Biochemist: The target is a putative universal stress family protein from Nitrososphaera, possibly just one domain of it.

Target sequence: MAKPILVPHDGTEMSDRALDKAIEFARVLKSEIIIVHIVDSRFVPPSATLGLISEKTTLENAKTQLIRILKTGAEIMLKDRIQKAREGGVSARFLLGVGSPAEEIVSIANAEKAEMIIIGSRQLKATKMITLGSIARRVSETASCPVMIIR

Starting 84-residue minibinder: MKFFDILAIDASKDPENPDYVIVKVTYFFEEAGKDVTAIYKWDKNDPNAPPEEATYENAEDFLDEDEIEYLEQVALSKLRVLQQ

Backbone model:
Amino acid sequence: MAKPILVPHDGTEMSDRALDKAIEFARVLKSEIIIVHIVDSRFVPPSATLGLISEKTTLENAKTQLIRILKTGAEIMLKDRIQKAREGGVSARFLLGVGSPAEEIVSIANAEKAEMIIIGSRQLKATKMITLGSIARRVSETASCPVMIIR
Amino acid sequence: MKFFDILAIDASKDPENPDYVIVKVTYFFEEAGKDVTAIYKWDKNDPNAPPEEATYENAEDFLDEDEIEYLEQVALSKLRVLQQ
């Protein structure tokens, strides 16, 4: 049974380029694609830090609503990309997580025994330069399977 | 590492440029002790490309690459929900 190819995706054009390359490889290897998005919770205040003096529902509701909006937006994006992969002739599914993106991506790759991770680089708006983003850099430093970075 | 208290996320069509959507993310900016707004402008037909414009109301010098990416993803998630 062929090992899956893991494609982290944030809905950007660079991630779409990574998915396109992964579709090409999955056809040849006869692999399933797993498209992964991690809602970044690093910047959301911890409930215990902010909610201890407020058992009021409004503050906790606002933070819960933010995570819900991020997850809903990600699901919409992921469903579109699953369809794109299937139209490309490959089997695909998605996984949606919440946490520290690079750590969760590597954890999923290990759990799924991925053949490789194919991940997009970052395009800076102001200069339109392509750089290795912090998530791709950390994934490449910590993954135990091959990592391909698409420029 | 900063925590962002997101207070509001607002999206509207640009009345002078109907191919664009303006998304505003308002958050509490602790360094200034006040609310600030990140303002993004996307081509509504190409939301996967970087936004055409992004401004941060003088907070830009205090934001690193990961924080900018996070705020952008907050805005983009709102845009995706609204385009359903």

Where is the site?

Structural biologist: It spans the target's Phe43 loop, a helical face from Leu66 to Met77, and polar patches around Asp10 and Arg122. All the structures and effects here are computed predictions, judged at the interface, rather than measurements.

Biochemist: The binder's loop residue Pro51 rests on target Lys125, and its helical Val74 on target Leu70. Are P51A and V74A together likely to hurt the interaction?

Structural biologist: Yes, severely: no reliable complex is predicted. Loop stiffness or hydrophobic packing may suffer, but I can't separate the substitutions. The start remains our reference, the best design so far.

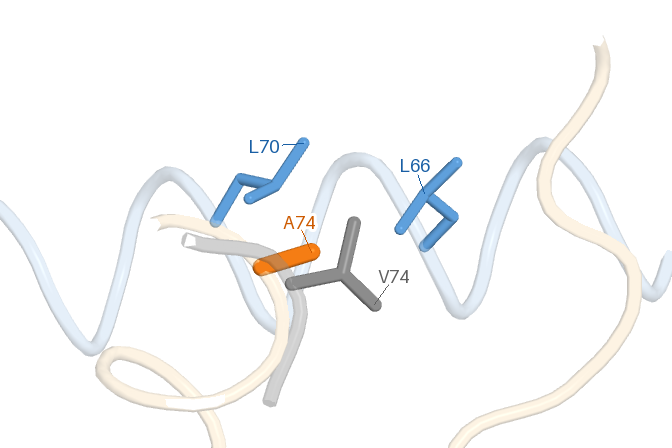
V74A near target Leu66 and Leu70, with the old side chain gray, the new one orange and target residues blue. Dashes in these pictures mark polar contacts in a single prediction; the description keeps to bonds found in a majority of the models.

Biochemist: Val81, in the binder's helix, touches target Thr72. Would you expect V81I to loosen the hold?

Structural biologist: No, the predicted hold tightens. Isoleucine keeps Thr72 and also reaches target Ile69, so its extra carbon probably fills a hydrophobic gap. This mutant becomes the reference.

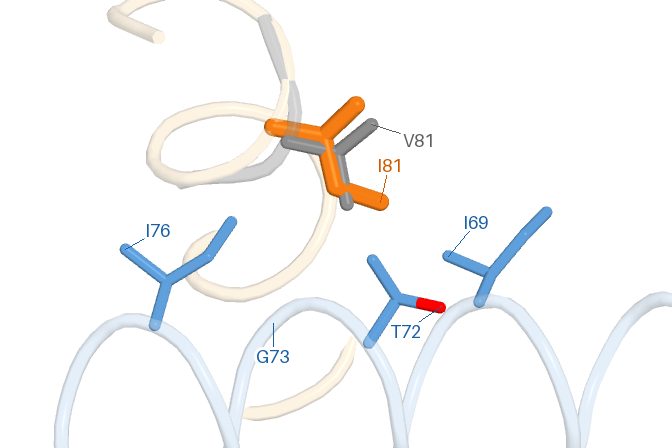
V81I beside target Ile69 and Thr72.

Biochemist: The binder's helical Arg80 hydrogen-bonds to the target backbone at Asp10 and Gly11 and lies against Gly73 and Met77. Is R80E likely to make it stickier?

Structural biologist: No, far less sticky by prediction, with no dependable docking. Glutamate cannot donate those hydrogen bonds, and target Asp10 may repel it.

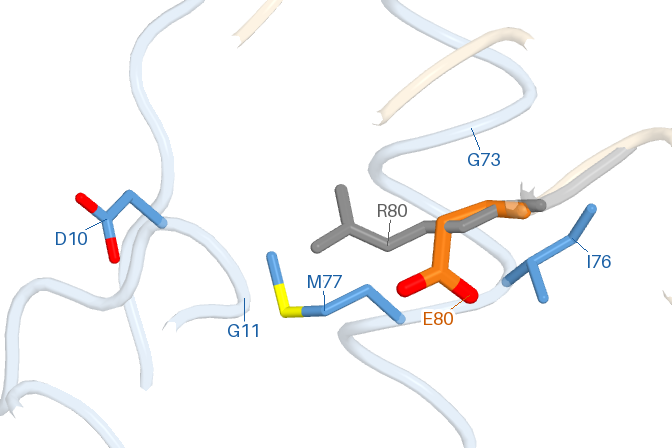
R80E near target Asp10, Gly11 and Met77.

Biochemist: Asp66, on the same helix, forms a salt bridge with target Arg42, hydrogen-bonds to Ser134 and touches Phe43. Would a D66N mutant beat the reference?

Structural biologist: It is predicted to fall far short, without a convincing bound arrangement. Asparagine is similar in shape but neutral, which suggests the charge matters.

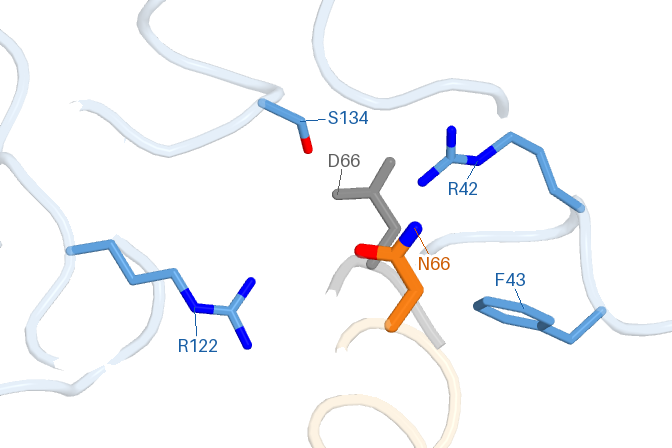
D66N among target Arg42, Phe43 and Ser134.

Biochemist: The binder's loop residue Asn48 touches target Thr12 and Glu13, pairs backbones with Glu13, and hydrogen-bonds to Asp16 and Arg81. What happens with N48S?

Structural biologist: Predicted binding improves, giving a new reference. Serine keeps Thr12 and the backbone pairing but gives up the Asp16 and Arg81 bonds, while binder Glu65 gains a salt bridge to target Arg122. Perhaps a smaller residue lets the loop settle.

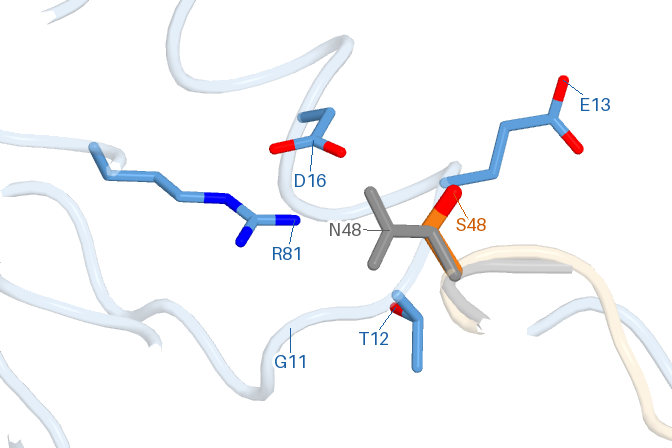
N48S near target Thr12, Glu13, Asp16 and Arg81.

Biochemist: Pro50, in that loop, leans on target Gln123 and Lys125. Could P50R weaken the interaction?

Structural biologist: Yes, the model has it weakening. Arginine still touches Lys125 but brings positive charge close to target Arg122, a plausible penalty. Binder Arg80 also loses its bond to Asp10.

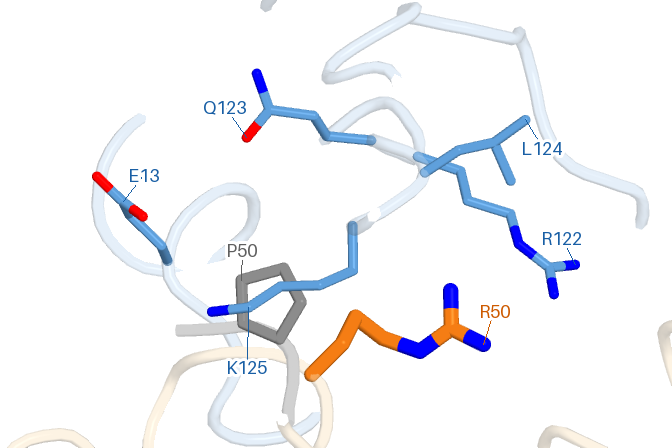
P50R near target Arg122, Gln123 and Lys125.

Biochemist: In the binder's helix, Glu67 contacts target Phe43, and Ser77 contacts Ile69 and Leu70. Is E67L with S77A likely to hurt?

Structural biologist: Yes, the predicted loss is large. Alanine keeps serine's contacts, but leucine only grazes Phe43. Binder Phe3 also leaves Phe43, and the Glu65 salt bridge gives way to one from Glu72. This pair alone cannot assign blame.

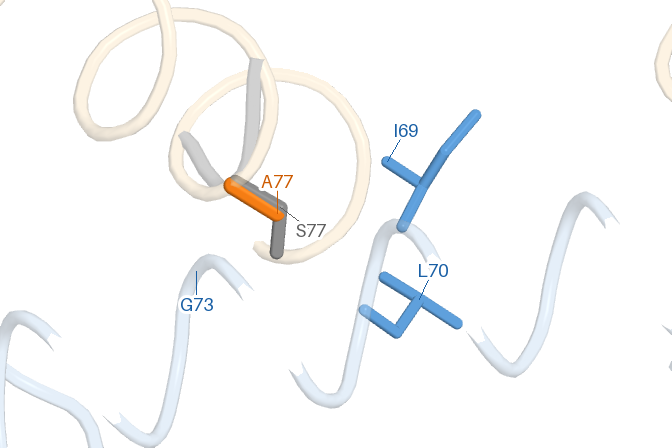
S77A beside target Ile69 and Leu70.

Biochemist: Binder Ile81 sits against target Ile69 and Thr72. Would you expect I81L to loosen the hold?

Structural biologist: Yes, it loosens in the prediction. Leucine touches the same residues, so the contacts don't explain it; isoleucine's branching may simply fit better.

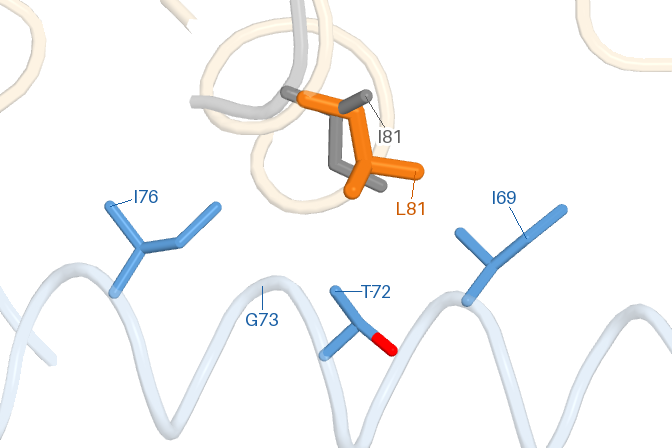
I81L beside target Ile69 and Thr72.

Biochemist: The binder's helical Leu76 only brushes target Asp10. Is L76V likely to make it stickier?

Structural biologist: No, predicted binding is far poorer, and no trustworthy complex emerges. So faint a contact hardly accounts for that. Valine's low helix propensity might.

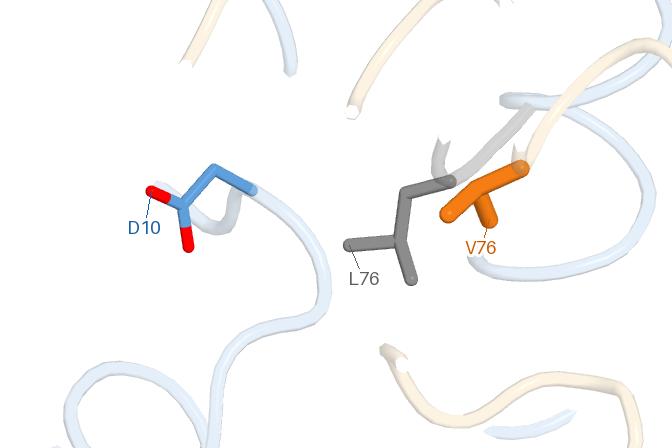
L76V near target Asp10.

Biochemist: The binder's loop residue Asp46 has no lasting target contact, while its helical Tyr70 meets target Asp40 and Phe43. Would D46N with Y70F beat the reference?

Structural biologist: Most likely, yes, and it becomes the reference. Phe70 adds target Val44 and Leu70, binder Val74 gains Leu66, and Asn46 skims target Glu13. Shedding a hydroxyl may suit that greasy patch, and shedding a charge may suit Glu13; either could be responsible.

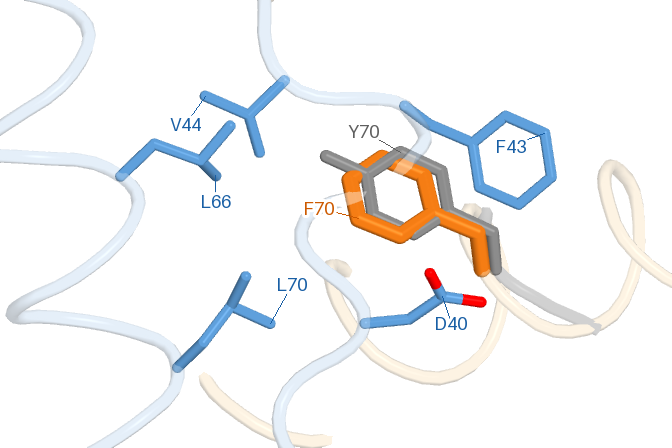
Y70F among target Asp40, Phe43, Val44 and Leu70.

Biochemist: Back to binder Ser77, against target Ile69 and Leu70. What happens with S77A alone?

Structural biologist: Predicted binding stays about level. Alanine makes the same contacts, so the hydroxyl seems dispensable. The reference keeps serine.

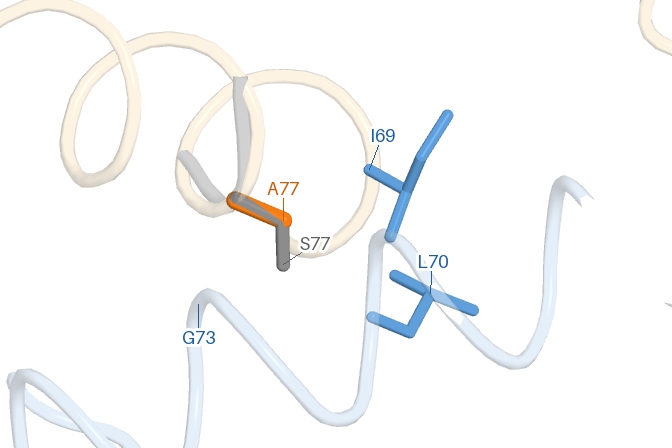
S77A against target Ile69 and Leu70.

Biochemist: And binder Glu67, against target Phe43: could E67L alone weaken the interaction?

Structural biologist: Yes, weakening is predicted. Leucine touches Phe43, but binder Phe3 loses Phe43 and Val44, and binder Phe4 loses its backbone bond to Phe43. Leucine apparently displaces the binder's N-terminal loop, which makes it the likelier culprit in the earlier pair.

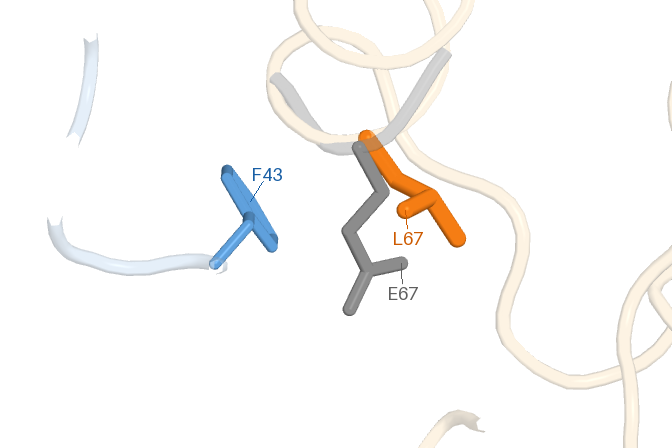
E67L beside target Phe43.

Biochemist: With Glu67 on target Phe43 and Ile81 on target Ile69 and Thr72, is combining E67L and I81L likely to hurt?

Structural biologist: Yes, heavily, in the prediction. Both leucines keep those partners, but the same N-terminal contacts vanish. Each substitution was unfavorable alone, and their costs seem to accumulate.

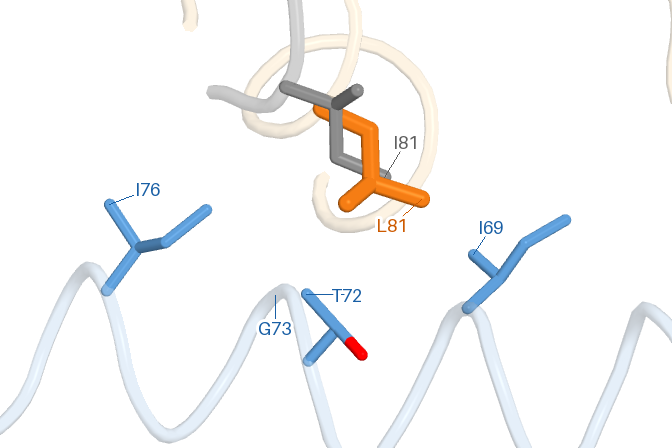
I81L against target Ile69 and Thr72.

Biochemist: The binder's loop residue Lys2 grazes target Arg42 and Phe43, and its helical Glu69 forms a salt bridge with Arg122. Would K2Q with E69K loosen the hold?

Structural biologist: No, the modelled hold is about unchanged. Gln2 skims Phe43, and Lys69 pairs with target Asp10 instead, while binder Arg80 loses its bond there. Gains and losses may cancel, and the reference stays.

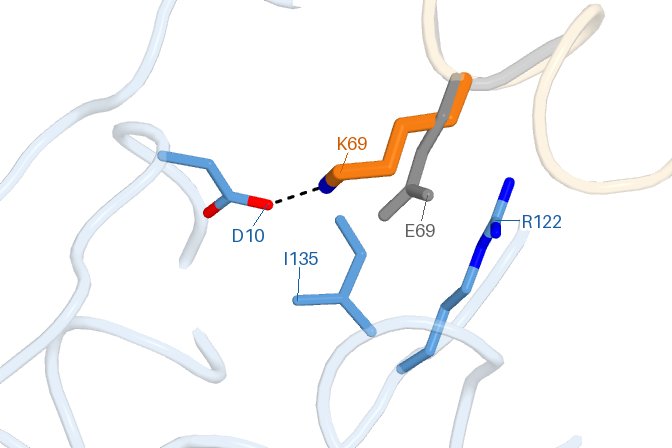
E69K between target Asp10 and Arg122.

Biochemist: Binder Pro50 now lightly touches target Glu13, Gln123 and Lys125, and Glu69 still pairs with Arg122. Is P50D with E69G likely to be stickier?

Structural biologist: No, likely about the same, so neither is kept. Gly69 loses steady contact. Asp50 touches target Thr12 and bonds to the Glu13 backbone despite the like charges, while binder Ser48 loses both and Arg80 releases Asp10. It looks like another trade.

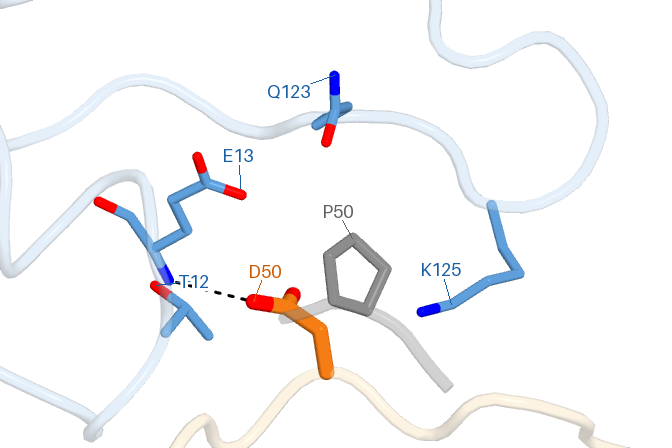
P50D near target Thr12, Glu13 and Lys125.

Biochemist: Phe3, in the binder's N-terminal loop, covers target Phe43 through Pro46, and Leu76 now has no stable contact. Would F3Y with L76R beat the reference?

Structural biologist: Yes, by prediction, and it takes over as reference. Tyr3 keeps the same partners, and Arg76 brushes target Gly11 and Thr12. Binder Ser48 gains hydrogen bonds to target Gly11 and Arg81, and Arg80 switches from Asp10 to Gly11, though Phe70 loses Val44. That polar network may be the benefit, but neither substitution can claim it alone.

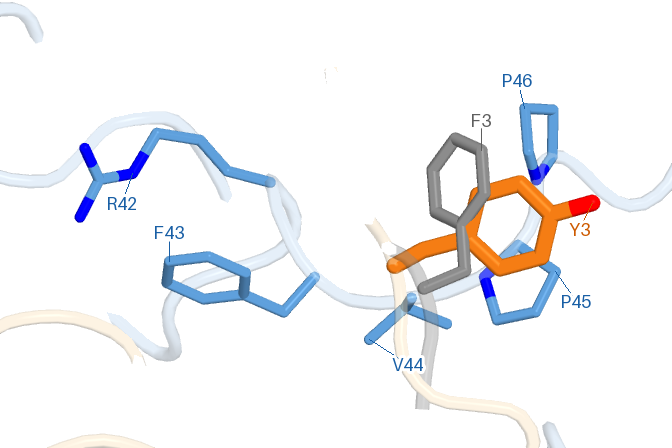
F3Y along target Phe43, Val44, Pro45 and Pro46.

Biochemist: Binder Ser48 now bonds to target Gly11, Glu13 and Arg81, and neighboring Ala49 grazes Glu13. What happens with S48D and A49E?

Structural biologist: Predicted binding deteriorates. Asp48 forms a salt bridge with Arg81 but loses the backbone bonds and approaches target Asp16, while Glu49 sits near Glu13. Repulsion plausibly outweighs the new bridge.

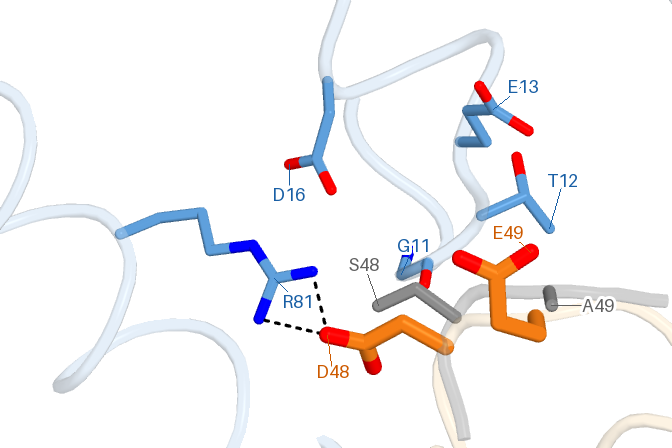
S48D and A49E near target Glu13, Asp16 and Arg81.

Biochemist: Binder Arg80 bonds to target Gly11 and lies on Ile76 and Met77, close to the like-charged Arg81. Could R80G weaken the interaction?

Structural biologist: Yes, it likely does. Glycine scarcely reaches Ile76, and binder Ser48 loses its bonds to Gly11 and Arg81. Arginine's reach and hydrogen bonding seem worth the nearby charge.

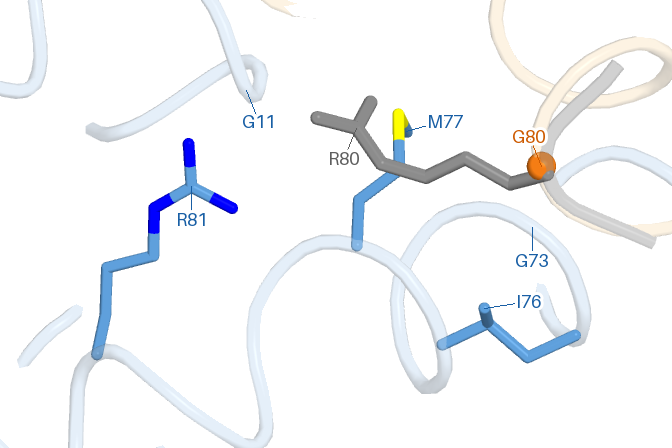
R80G near target Gly11, Ile76, Met77 and Arg81.

Biochemist: Which design comes out best?

Structural biologist: The one carrying F3Y, D46N, N48S, Y70F, L76R and V81I. It is predicted to bind far better than the start, with a confidently modelled interface.

Final sequence: MKYFDILAIDASKDPENPDYVIVKVTYFFEEAGKDVTAIYKWDKNNPSAPPEEATYENAEDFLDEDEIEFLEQVARSKLRILQQ

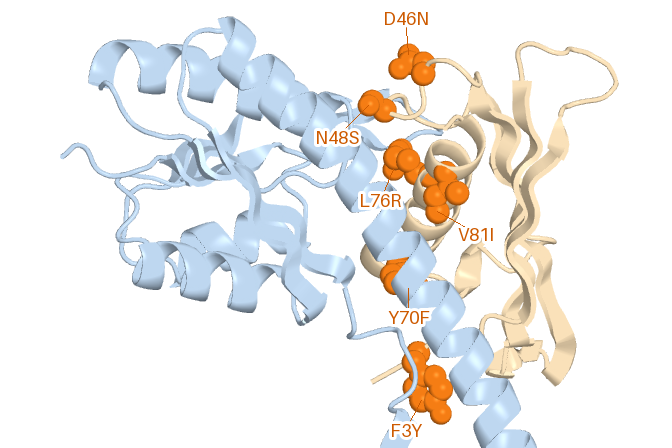
The final complex, with the target pale blue, the binder pale orange and side chains that differ from the start as orange spheres.

Biochemist: So what does this target want from a binder?

Structural biologist: The predictions favor aromatic rings at binder positions 3 and 70 around target Phe43, with Glu67 retained beside them, and isoleucine at 81 against target Ile69 and Thr72. They favor aspartate at 66 for target Arg42, arginine at 80 for the backbone around Gly11, and a small serine at 48 beside Glu13. Position 77 accepts serine or alanine, and 69 appears tolerant, though it only changed in pairs.

They disfavor neutralizing Asp66, replacing Arg80 with glutamate or glycine, leucine at 67 or 81, valine at 76, arginine at 50, and the paired alanines at 51 and 74 or paired acids at 48 and 49.